The target is a bacterial DUF2185 domain-containing protein, and the sequence used here may be just one domain of it. Its binding site combines strands bearing hydrophobic side chains with an aspartate-rich turn and a pair of helical glutamates.

Target sequence: MKIIEENKNKSAITTKYVVNNNSIIVSVFYDEDGDWQFFGKEEVSEEDAIVVSIQEMIDIDKSLVNLPDLKEGESAYRKNKESIWLIRK

The binder is a nanobody (VHH) that starts as: EVQLVESGGGLVQPGRSLTLSCAASGFISGITADGWYRQAPGKQRELVALILIESTWYADSVKGRFTISRDNAKNSIYLQMNSLRPEDTALYYCAKKRILGGALPGERRTYWGQGTQVTVSS

Folding the sequences together gives this model.
């Protein structure tokens, strides 16, 4: 799945750091059920989690359109916003 | 090993209430967000409500009518559904989604129940 092809109204999980503090997204999970999670470099607790739509995620960070095609159960990582995404199984 | 079992669904008239329960067993490593999803015929499954330690989230379509809660002593998750409408008719699933922590080989990021049917009709 490429994120640009995903249902834009679909709910995804991210963090308050990404949404409120402009933390750069460096980790993306596309899970076994086709659901998305997006994280910065910060250590995450349950209290930091927040729900957004896929459209809201793309609006926050337009470089997400460069995510590779992910299979269910895969994740993608990058060092910073200018780096390419690397897939991890 | 990990099992989630929903109960409390049924057929009710519009404006009535139901309480859904989800009994969880087994161990999930890491931190989870726990929630209720629903799937109406011909539609994609959607997140209805999510509970974390100190916060909750609700879909706009259910805000003010539905309340999610958790009882950690009973390892149970609840959805109180008030002022039910025909558009709430769906198969309701509880889920536990890992949001932190690595999974051991063979572990899932999300665990699902089998669902409980809620039908709202006059």
């Amino acid at each position: 799945m490429k994120i640009i092809e995903e249902n834009k109204n679909k709910s995804a999980i991210t963090t308050k750091y990404v949404v409120n503090n402009n933390s750069i997204i460096v980790s993306v999970f596309y899970d076994e059920d086709g659901d998305w999670q997006f994280f910065g470099k910060e250590e995450v607790s349950e209290e930091d989690a927040i729900v957004v739509s896929i459209q809201e995620m793309i609006d926050i960070d337009k470089s997400l359109v460069n995510l590779p095609d992910l299979k269910e159960g895969e994740s993608a990582y990058r060092k910073n916003k200018e780096s390419i995404w690397l897939i991890r199984k | 090993e990990v099992q989630l079992v929903e109960s409390g669904g049924g057929l009710v008239q519009p404006g009535r209430s139901l309480t859904l329960s989800c009994a969880a067993s087994g161990f999930i490593s890491g931190i989870t967000a726990d929630g209720w999803y629903r799937q109406a015929p011909g539609k994609q499954r959607e997140l209805v409500a999510l509970i974390l330690i100190e916060s909750t989230w609700y879909a706009d379509s259910v805000k003010g009518r539905f309340t999610i809660s958790r009882d950690n002593a009973k390892n149970s998750i609840y959805l109180q559904m008030n002022s039910l409408r025909p558009e709430d008719t769906a198969l309701y699933y509880c889920a536990k989604k890992r949001i932190l922590g690595g999974a051991l080989p063979g572990e899932r990021r999300t665990y699902w129940g089998q669902g409980t049917q809620v039908t709202v009709s006059s």

Every effect on binding described here comes from scoring computer-predicted complexes, so neither structures nor outcomes are measured. Residues are numbered sequentially along each chain, without an antibody scheme. All mutations are in the binder, and each mutant is compared with the baseline, the best design so far.

## Ile99Leu

What does Ile99Leu do in CDR3? It is predicted to be neutral. Both isomers rest against target Ile13, so this hydrophobic contact seems indifferent to where the side chain branches. The starting design remains the baseline.

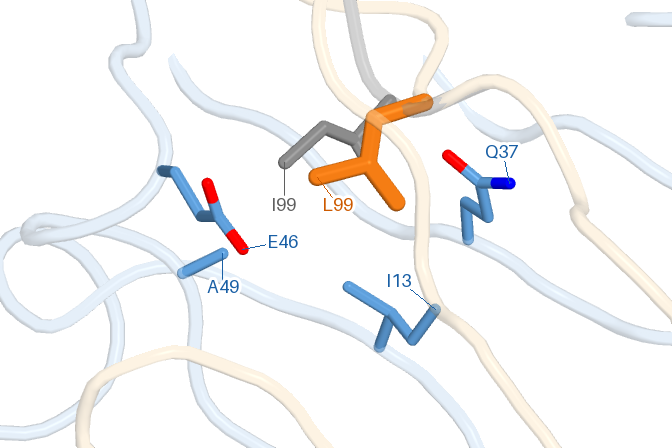
Ile99Leu beside target Ile13, Gln37, Glu46 and Ala49, with the old side chain gray, the new one orange and target residues blue. Throughout, dashed lines are the polar contacts of just the one model drawn; only those that persist from model to model count as bonds in the text.

## Leu50Trp and Lys97Tyr

How do two aromatic replacements, Leu50Trp and Lys97Tyr, fare? They bring a large predicted loss and are dropped. In the baseline, Leu50 in CDR2 grazes target Ile13 and Val51, while Lys97 in CDR3 forms salt bridges with target Asp31 and Asp35. The mutant cannot be placed reliably. Lost charge pairing is a plausible cause, though tryptophan's bulk may also matter.

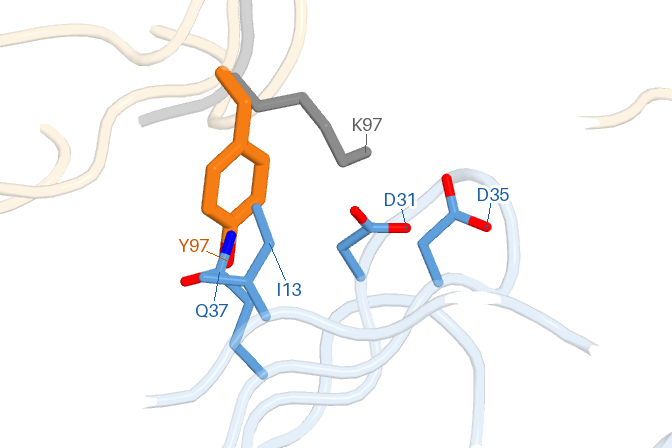
Lys97Tyr, overlaid on the baseline pose, with target Ile13, Asp31, Asp35 and Gln37.

## Ile53Val

Does shortening a CDR2 side chain with Ile53Val matter? Predicted affinity hardly moves, and isoleucine stays. Valine still leans on target Glu46, although the backbone hydrogen bond to that residue disappears, apparently at little cost.

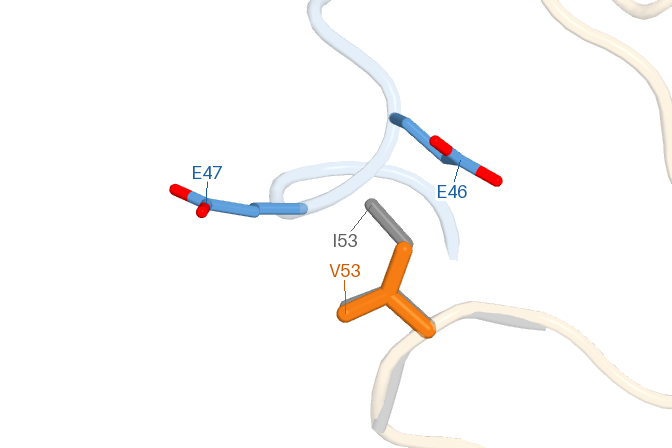
Ile53Val near target Glu46 and Glu47, with the old binder overlaid on the new pose.

## Leu52Tyr and Thr110Arg

What follows from pairing Leu52Tyr with Thr110Arg? The mutant is far inferior by the score and is set aside. Leu52 in CDR2 originally lies against target Glu46 and Ala49, and Thr110 in CDR3 skims target Asp31, Glu32 and Asp33. Either larger replacement might crowd the interface, but there is no dependable pose to show it.

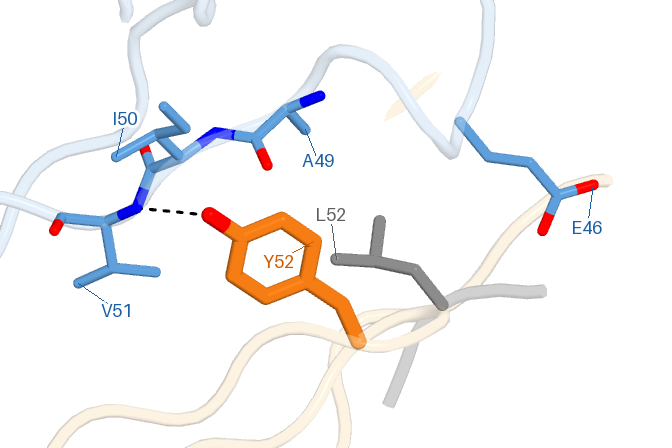
Leu52Tyr with target Glu46, Ala49, Ile50 and Val51.

## Leu50Met

What about a flexible side chain, with Leu50Met? Binding is predicted to be about the same, so the baseline stands. Methionine settles against target Ile13 and Val51, which leucine only brushes, but the closer contact brings no clear advantage.

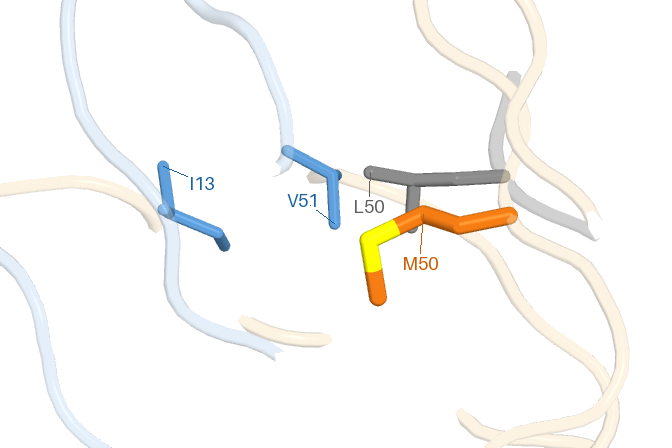
Leu50Met with target Ile13 and Val51.

## Thr110Tyr

How does Thr110Tyr behave on its own? It is predicted to weaken binding greatly and is not kept. Threonine sits at the edge of the target's acidic turn, Asp31 to Asp33. The mutant's placement is uncertain, but this result and the earlier pair containing arginine both fit a position with little room for bulk.

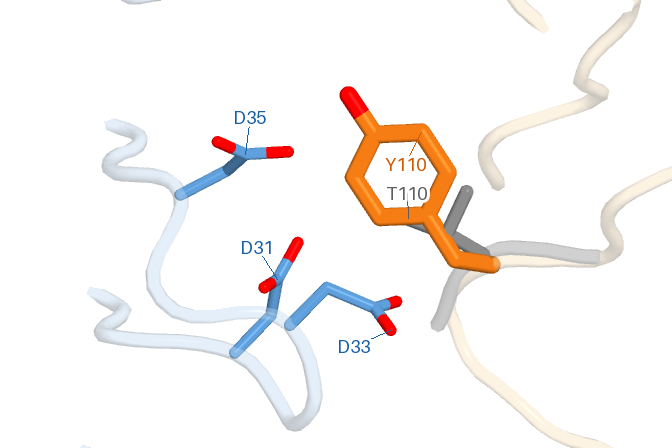
Thr110Tyr, overlaid on the baseline pose, with target Asp31, Asp33 and Asp35.

## Ile99Trp and Arg108Asn

What happens when CDR3 takes both Ile99Trp and Arg108Asn? Predicted affinity falls, and neither is retained. In the baseline, Ile99 meets target Ile13, while Arg108 scarcely reaches target Glu32. Tryptophan may be too large for that hydrophobic contact, but the mutant has no trustworthy pose and the two effects cannot be separated.

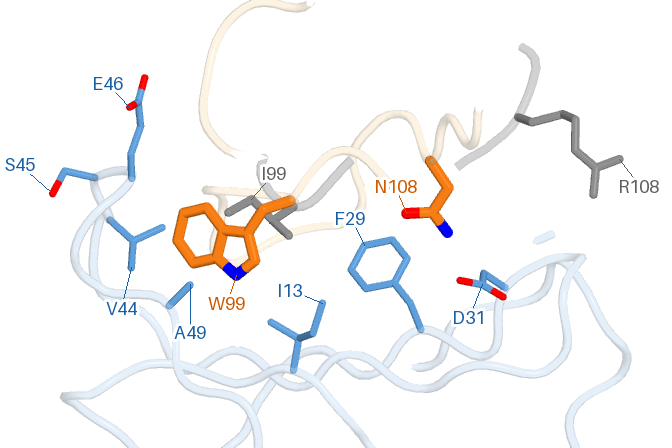
Ile99Trp and Arg108Asn, with target residues including Ile13, Phe29, Asp31 and Glu46.

## Ile31Trp and Lys97Tyr

Where does Ile31Trp with Lys97Tyr rank? The pair is predicted to be deleterious and is discarded. It replaces the CDR1 isoleucine lying on target Ser45 and Glu46, and removes the charge that pairs with target Asp31 and Asp35. No convincing binding mode emerges. Both mutants carrying Tyr97 lose ground, which suggests that the lysine matters, although neither isolates it.

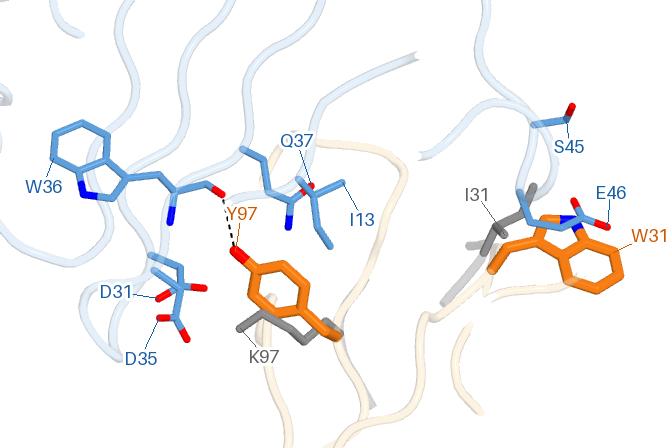
Ile31Trp and Lys97Tyr, with target residues including Asp31, Asp35, Ser45 and Glu46.

## Ile99Arg

What does a positive charge do when introduced by Ile99Arg? Predicted affinity falls sharply, so Ile99 stays. The complex is no longer modelled with confidence. Although the target is acidic overall, this position faces its Ile13, and a charged group probably suits that nonpolar surface poorly.

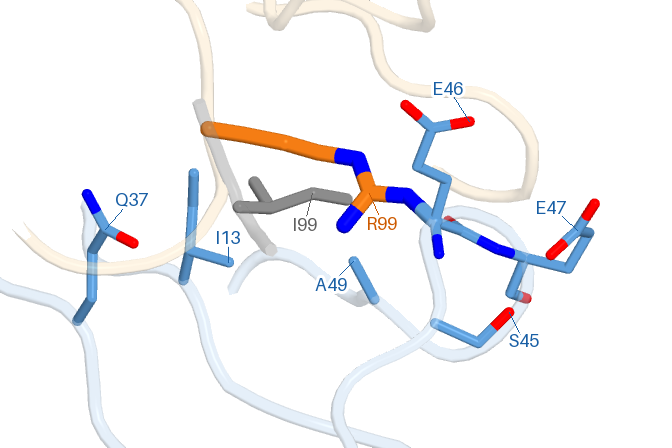
Ile99Arg, with target residues including Ile13, Gln37, Glu46 and Ala49.

## Glu54Asn

What comes of removing a CDR2 charge with Glu54Asn? The result is a large predicted gain, and this mutant becomes the baseline. Glu54 holds a negative charge close to target Glu47, whereas neutral asparagine hydrogen-bonds to that residue's backbone. Trading repulsion for a hydrogen bond probably lets the loop sit more snugly: binder Leu50 and Leu52 now pack against target Val51, and binder Ile53 against target Glu47.

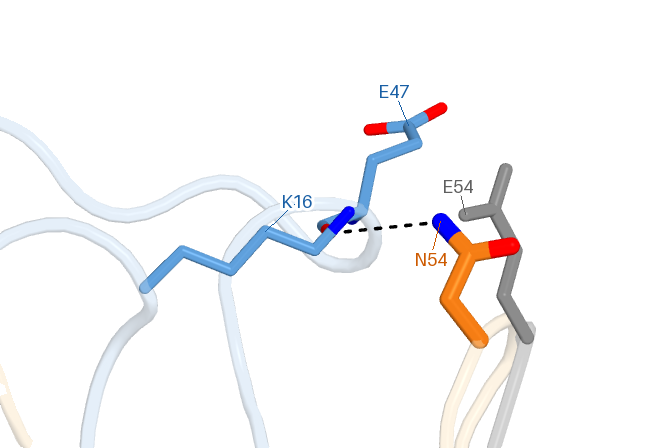
Glu54Asn near target Lys16 and Glu47, with the old binder overlaid on the new pose.

## Arg98Pro and Gly101Pro

How does CDR3 respond to Arg98Pro and Gly101Pro? Together they are predicted to strengthen binding, and both enter the baseline. Pro98 keeps arginine's backbone hydrogen bond to target Gln37, and Pro101 lies against target Phe39, which glycine only grazes. Elsewhere, binder Arg109 gains a salt bridge to target Glu32, while binder Trp112 loses its hydrogen bond to target Asp33. A stiffer loop may help, but neither proline can take sole credit.

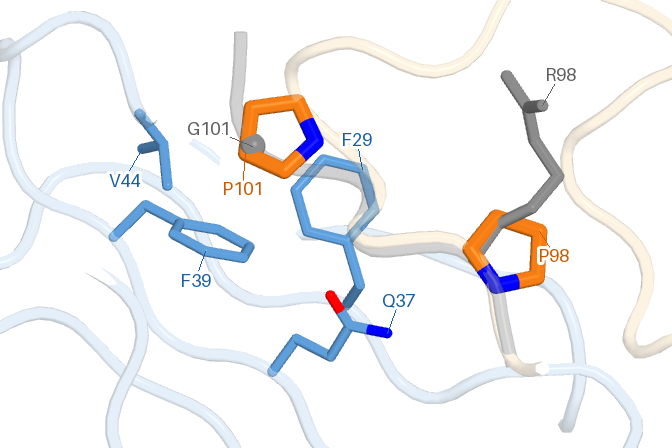
Arg98Pro and Gly101Pro with target Phe29, Gln37, Phe39 and Val44.

## Arg109Tyr

Does Arg109Tyr in CDR3 shift the balance? The mutant is level with the baseline by the score and is not adopted. Tyrosine keeps contact with target Glu32 but gives up the salt bridge, suggesting that this charge pair contributes little.

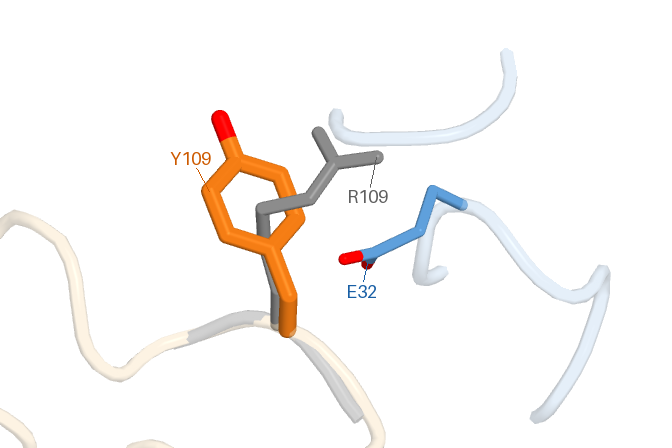
Arg109Tyr with target Glu32.

## Leu50Glu and Asn54Arg

What do the charges of Leu50Glu and Asn54Arg do in CDR2? They produce a predicted loss and are left behind. Glu50 retains leucine's contact with target Val51 but not with target Ile13, and puts a carboxylate on a hydrophobic patch. Arg54 hardly engages target Glu47 despite their opposite charges, and the hydrogen bond to its backbone is gone. Either change could account for the result.

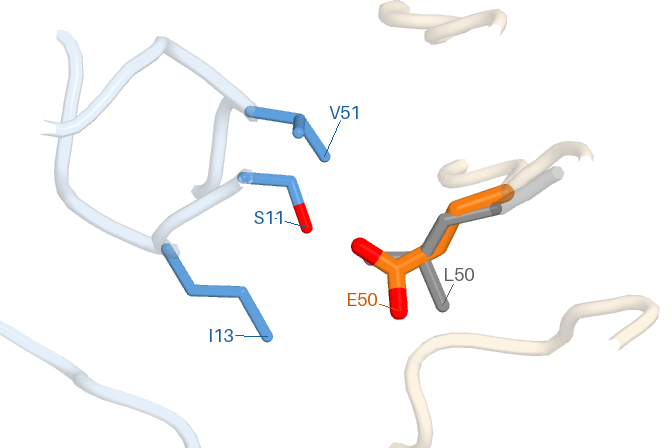
Leu50Glu with target Ser11, Ile13 and Val51.

## Ile53Pro and Pro101Gly

What if Ile53Pro adds a proline while Pro101Gly removes one? The combination is predicted to be beneficial and becomes the baseline. Pro53 rests on target Glu46 as isoleucine does, and Gly101 gives up the close contact with target Phe39. Binder Thr110 now meets target Asp33, while binder Arg109 lets go of target Glu32. These contacts do not readily explain the gain; proline may favor a suitable CDR2 shape, but its effect is not isolated.

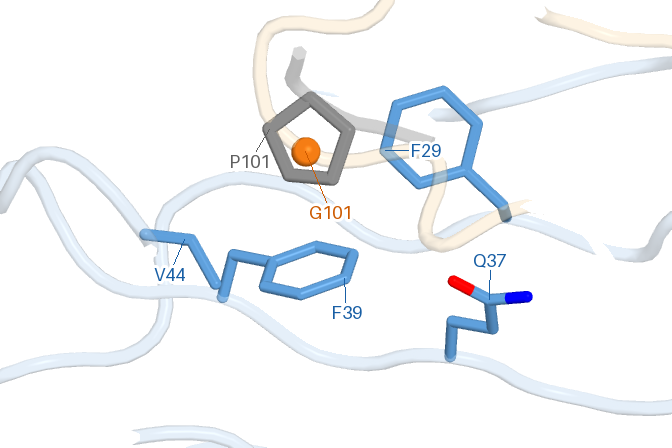
Pro101Gly with target Phe29, Gln37, Phe39 and Val44.

## Glu107Asp

How does the conservative CDR3 mutation Glu107Asp compare? It is inferior by the score, so glutamate stays. Neither residue has a lasting contact with the target. Binder Thr110 loses its packing against target Asp33, which hints at an indirect effect through loop shape.

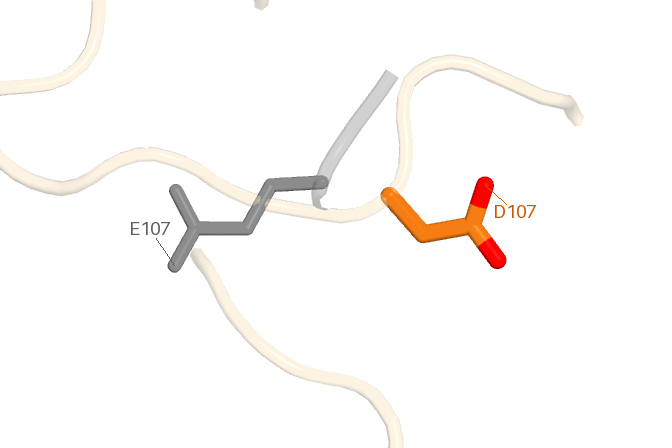
Glu107Asp, with no target residue near enough to be drawn.

## Ile31Leu

What is the effect of Ile31Leu in CDR1? It is predicted to be neutral and is not carried forward. Leucine covers target Ser45 and Glu46 much as isoleucine does. The salt bridge from binder Arg70 to target Glu46 and the contact of binder Ile99 with target Ile13 both lapse, without an evident penalty.

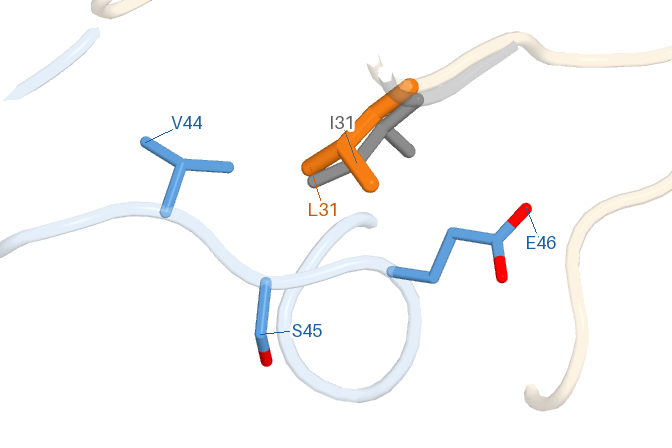
Ile31Leu with target Val44, Ser45 and Glu46.

## Leu52Ile and Ser55Pro

How does CDR2 fare with Leu52Ile and Ser55Pro? The pair is predicted to weaken binding, and the baseline holds. Leu52 spans target Ala49, Ile50 and Val51, whereas isoleucine reaches only Ala49. Ser55 touches target Ile50 and hydrogen-bonds to the backbone of target Val51; proline, which has no hydrogen bond donor, does neither.

Binder Leu50 also loses its hydrophobic contacts and binder Tyr37 its hydrogen bond to target Asp35, though binder Trp112 regains one to target Asp33. Together the mutations seem to loosen CDR2 from the target strand.

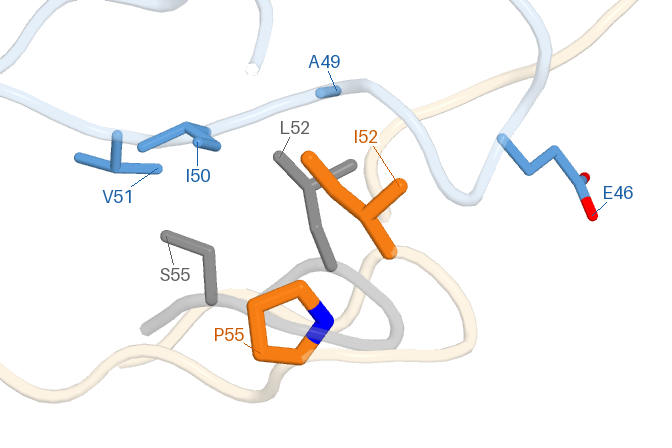
Leu52Ile and Ser55Pro with target Glu46, Ala49, Ile50 and Val51.

## Asn54Ser

What does a smaller polar residue do, in Asn54Ser? Predicted affinity falls, and asparagine is retained. Serine only skirts target Glu47 and Ala49, and is probably too short for the hydrogen bond to the Glu47 backbone. Binder Thr110 also slips from target Asp33. Asparagine thus appears to offer more than the mere absence of negative charge.

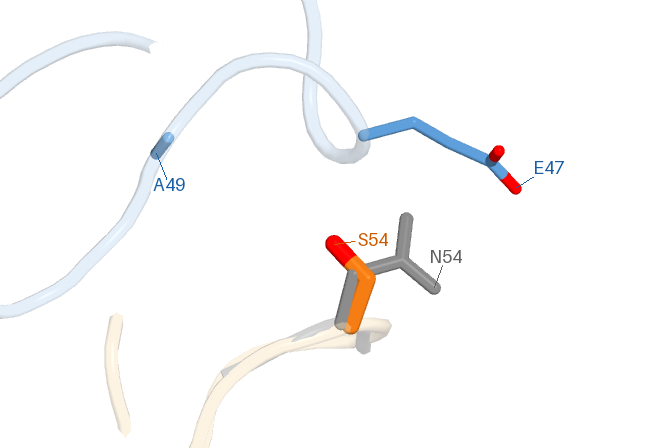
Asn54Ser with target Glu47 and Ala49.

## Gly101Ser

Does adding a small side chain through Gly101Ser make a difference? Predicted affinity is essentially unchanged, and glycine stays. Serine makes firmer contact with target Phe39, but filling this space appears to add little.

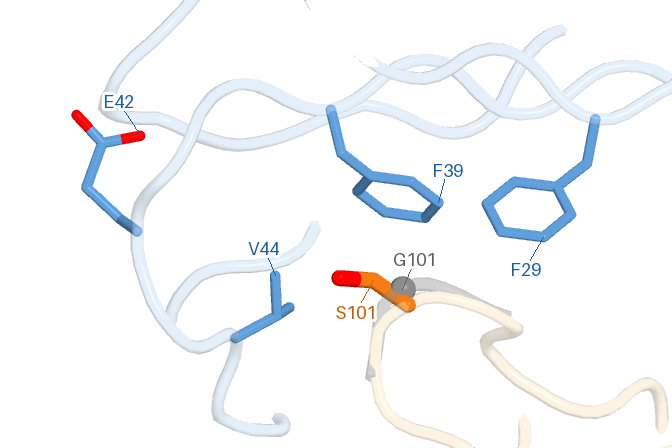
Gly101Ser with target Phe29, Phe39, Glu42 and Val44.

## The best design

Which design ranks highest? It is the one carrying Ile53Pro, Glu54Asn and Arg98Pro, which is far superior to the start by the score and has a confidently predicted interface.

Its sequence is: EVQLVESGGGLVQPGRSLTLSCAASGFISGITADGWYRQAPGKQRELVALILPNSTWYADSVKGRFTISRDNAKNSIYLQMNSLRPEDTALYYCAKKPILGGALPGERRTYWGQGTQVTVSS

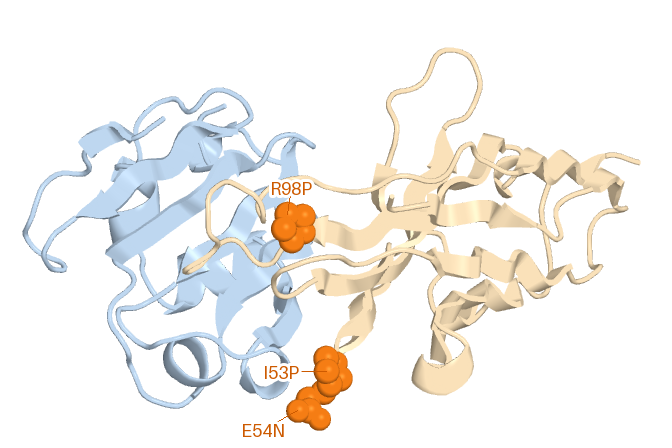
The whole final complex, with the target pale blue, the binder pale orange and side chains that differ from the start as orange spheres.

## What the target wants

What do the predictions favor in a binder? They favor medium-sized aliphatic side chains at binder positions 50, 52 and 99, covering the target's hydrophobic strand surface around Ile13, Phe39 and Ala49 to Val51, with binder Trp57 alongside. Methionine at 50 and leucine at 31 or 99 are tolerated. The target's Asp31, Asp33 and Asp35 pair with the positive charge of binder Lys97, with a small polar Thr110 nearby.

The clearest preference is for asparagine at binder position 54, which avoids repelling target Glu47 and reaches its backbone. Binder Ser55 similarly bonds to the backbone of target Val51, and the binder's main chain at 98 and 100 bonds to target Gln37. Prolines at 53 and 98 fit well, though each is tested only with a partner mutation, while positions 101 and 109 allow some variety.

The predictions disfavor an acid or a short serine at 54, arginine at 99, a bulky ring at 110 and aspartate at 107, even though that position makes no steady contact. Less directly, the paired mutants argue against removing the charge at 97, putting bulk or charge on the hydrophobic patch, and disturbing Leu52 and Ser55.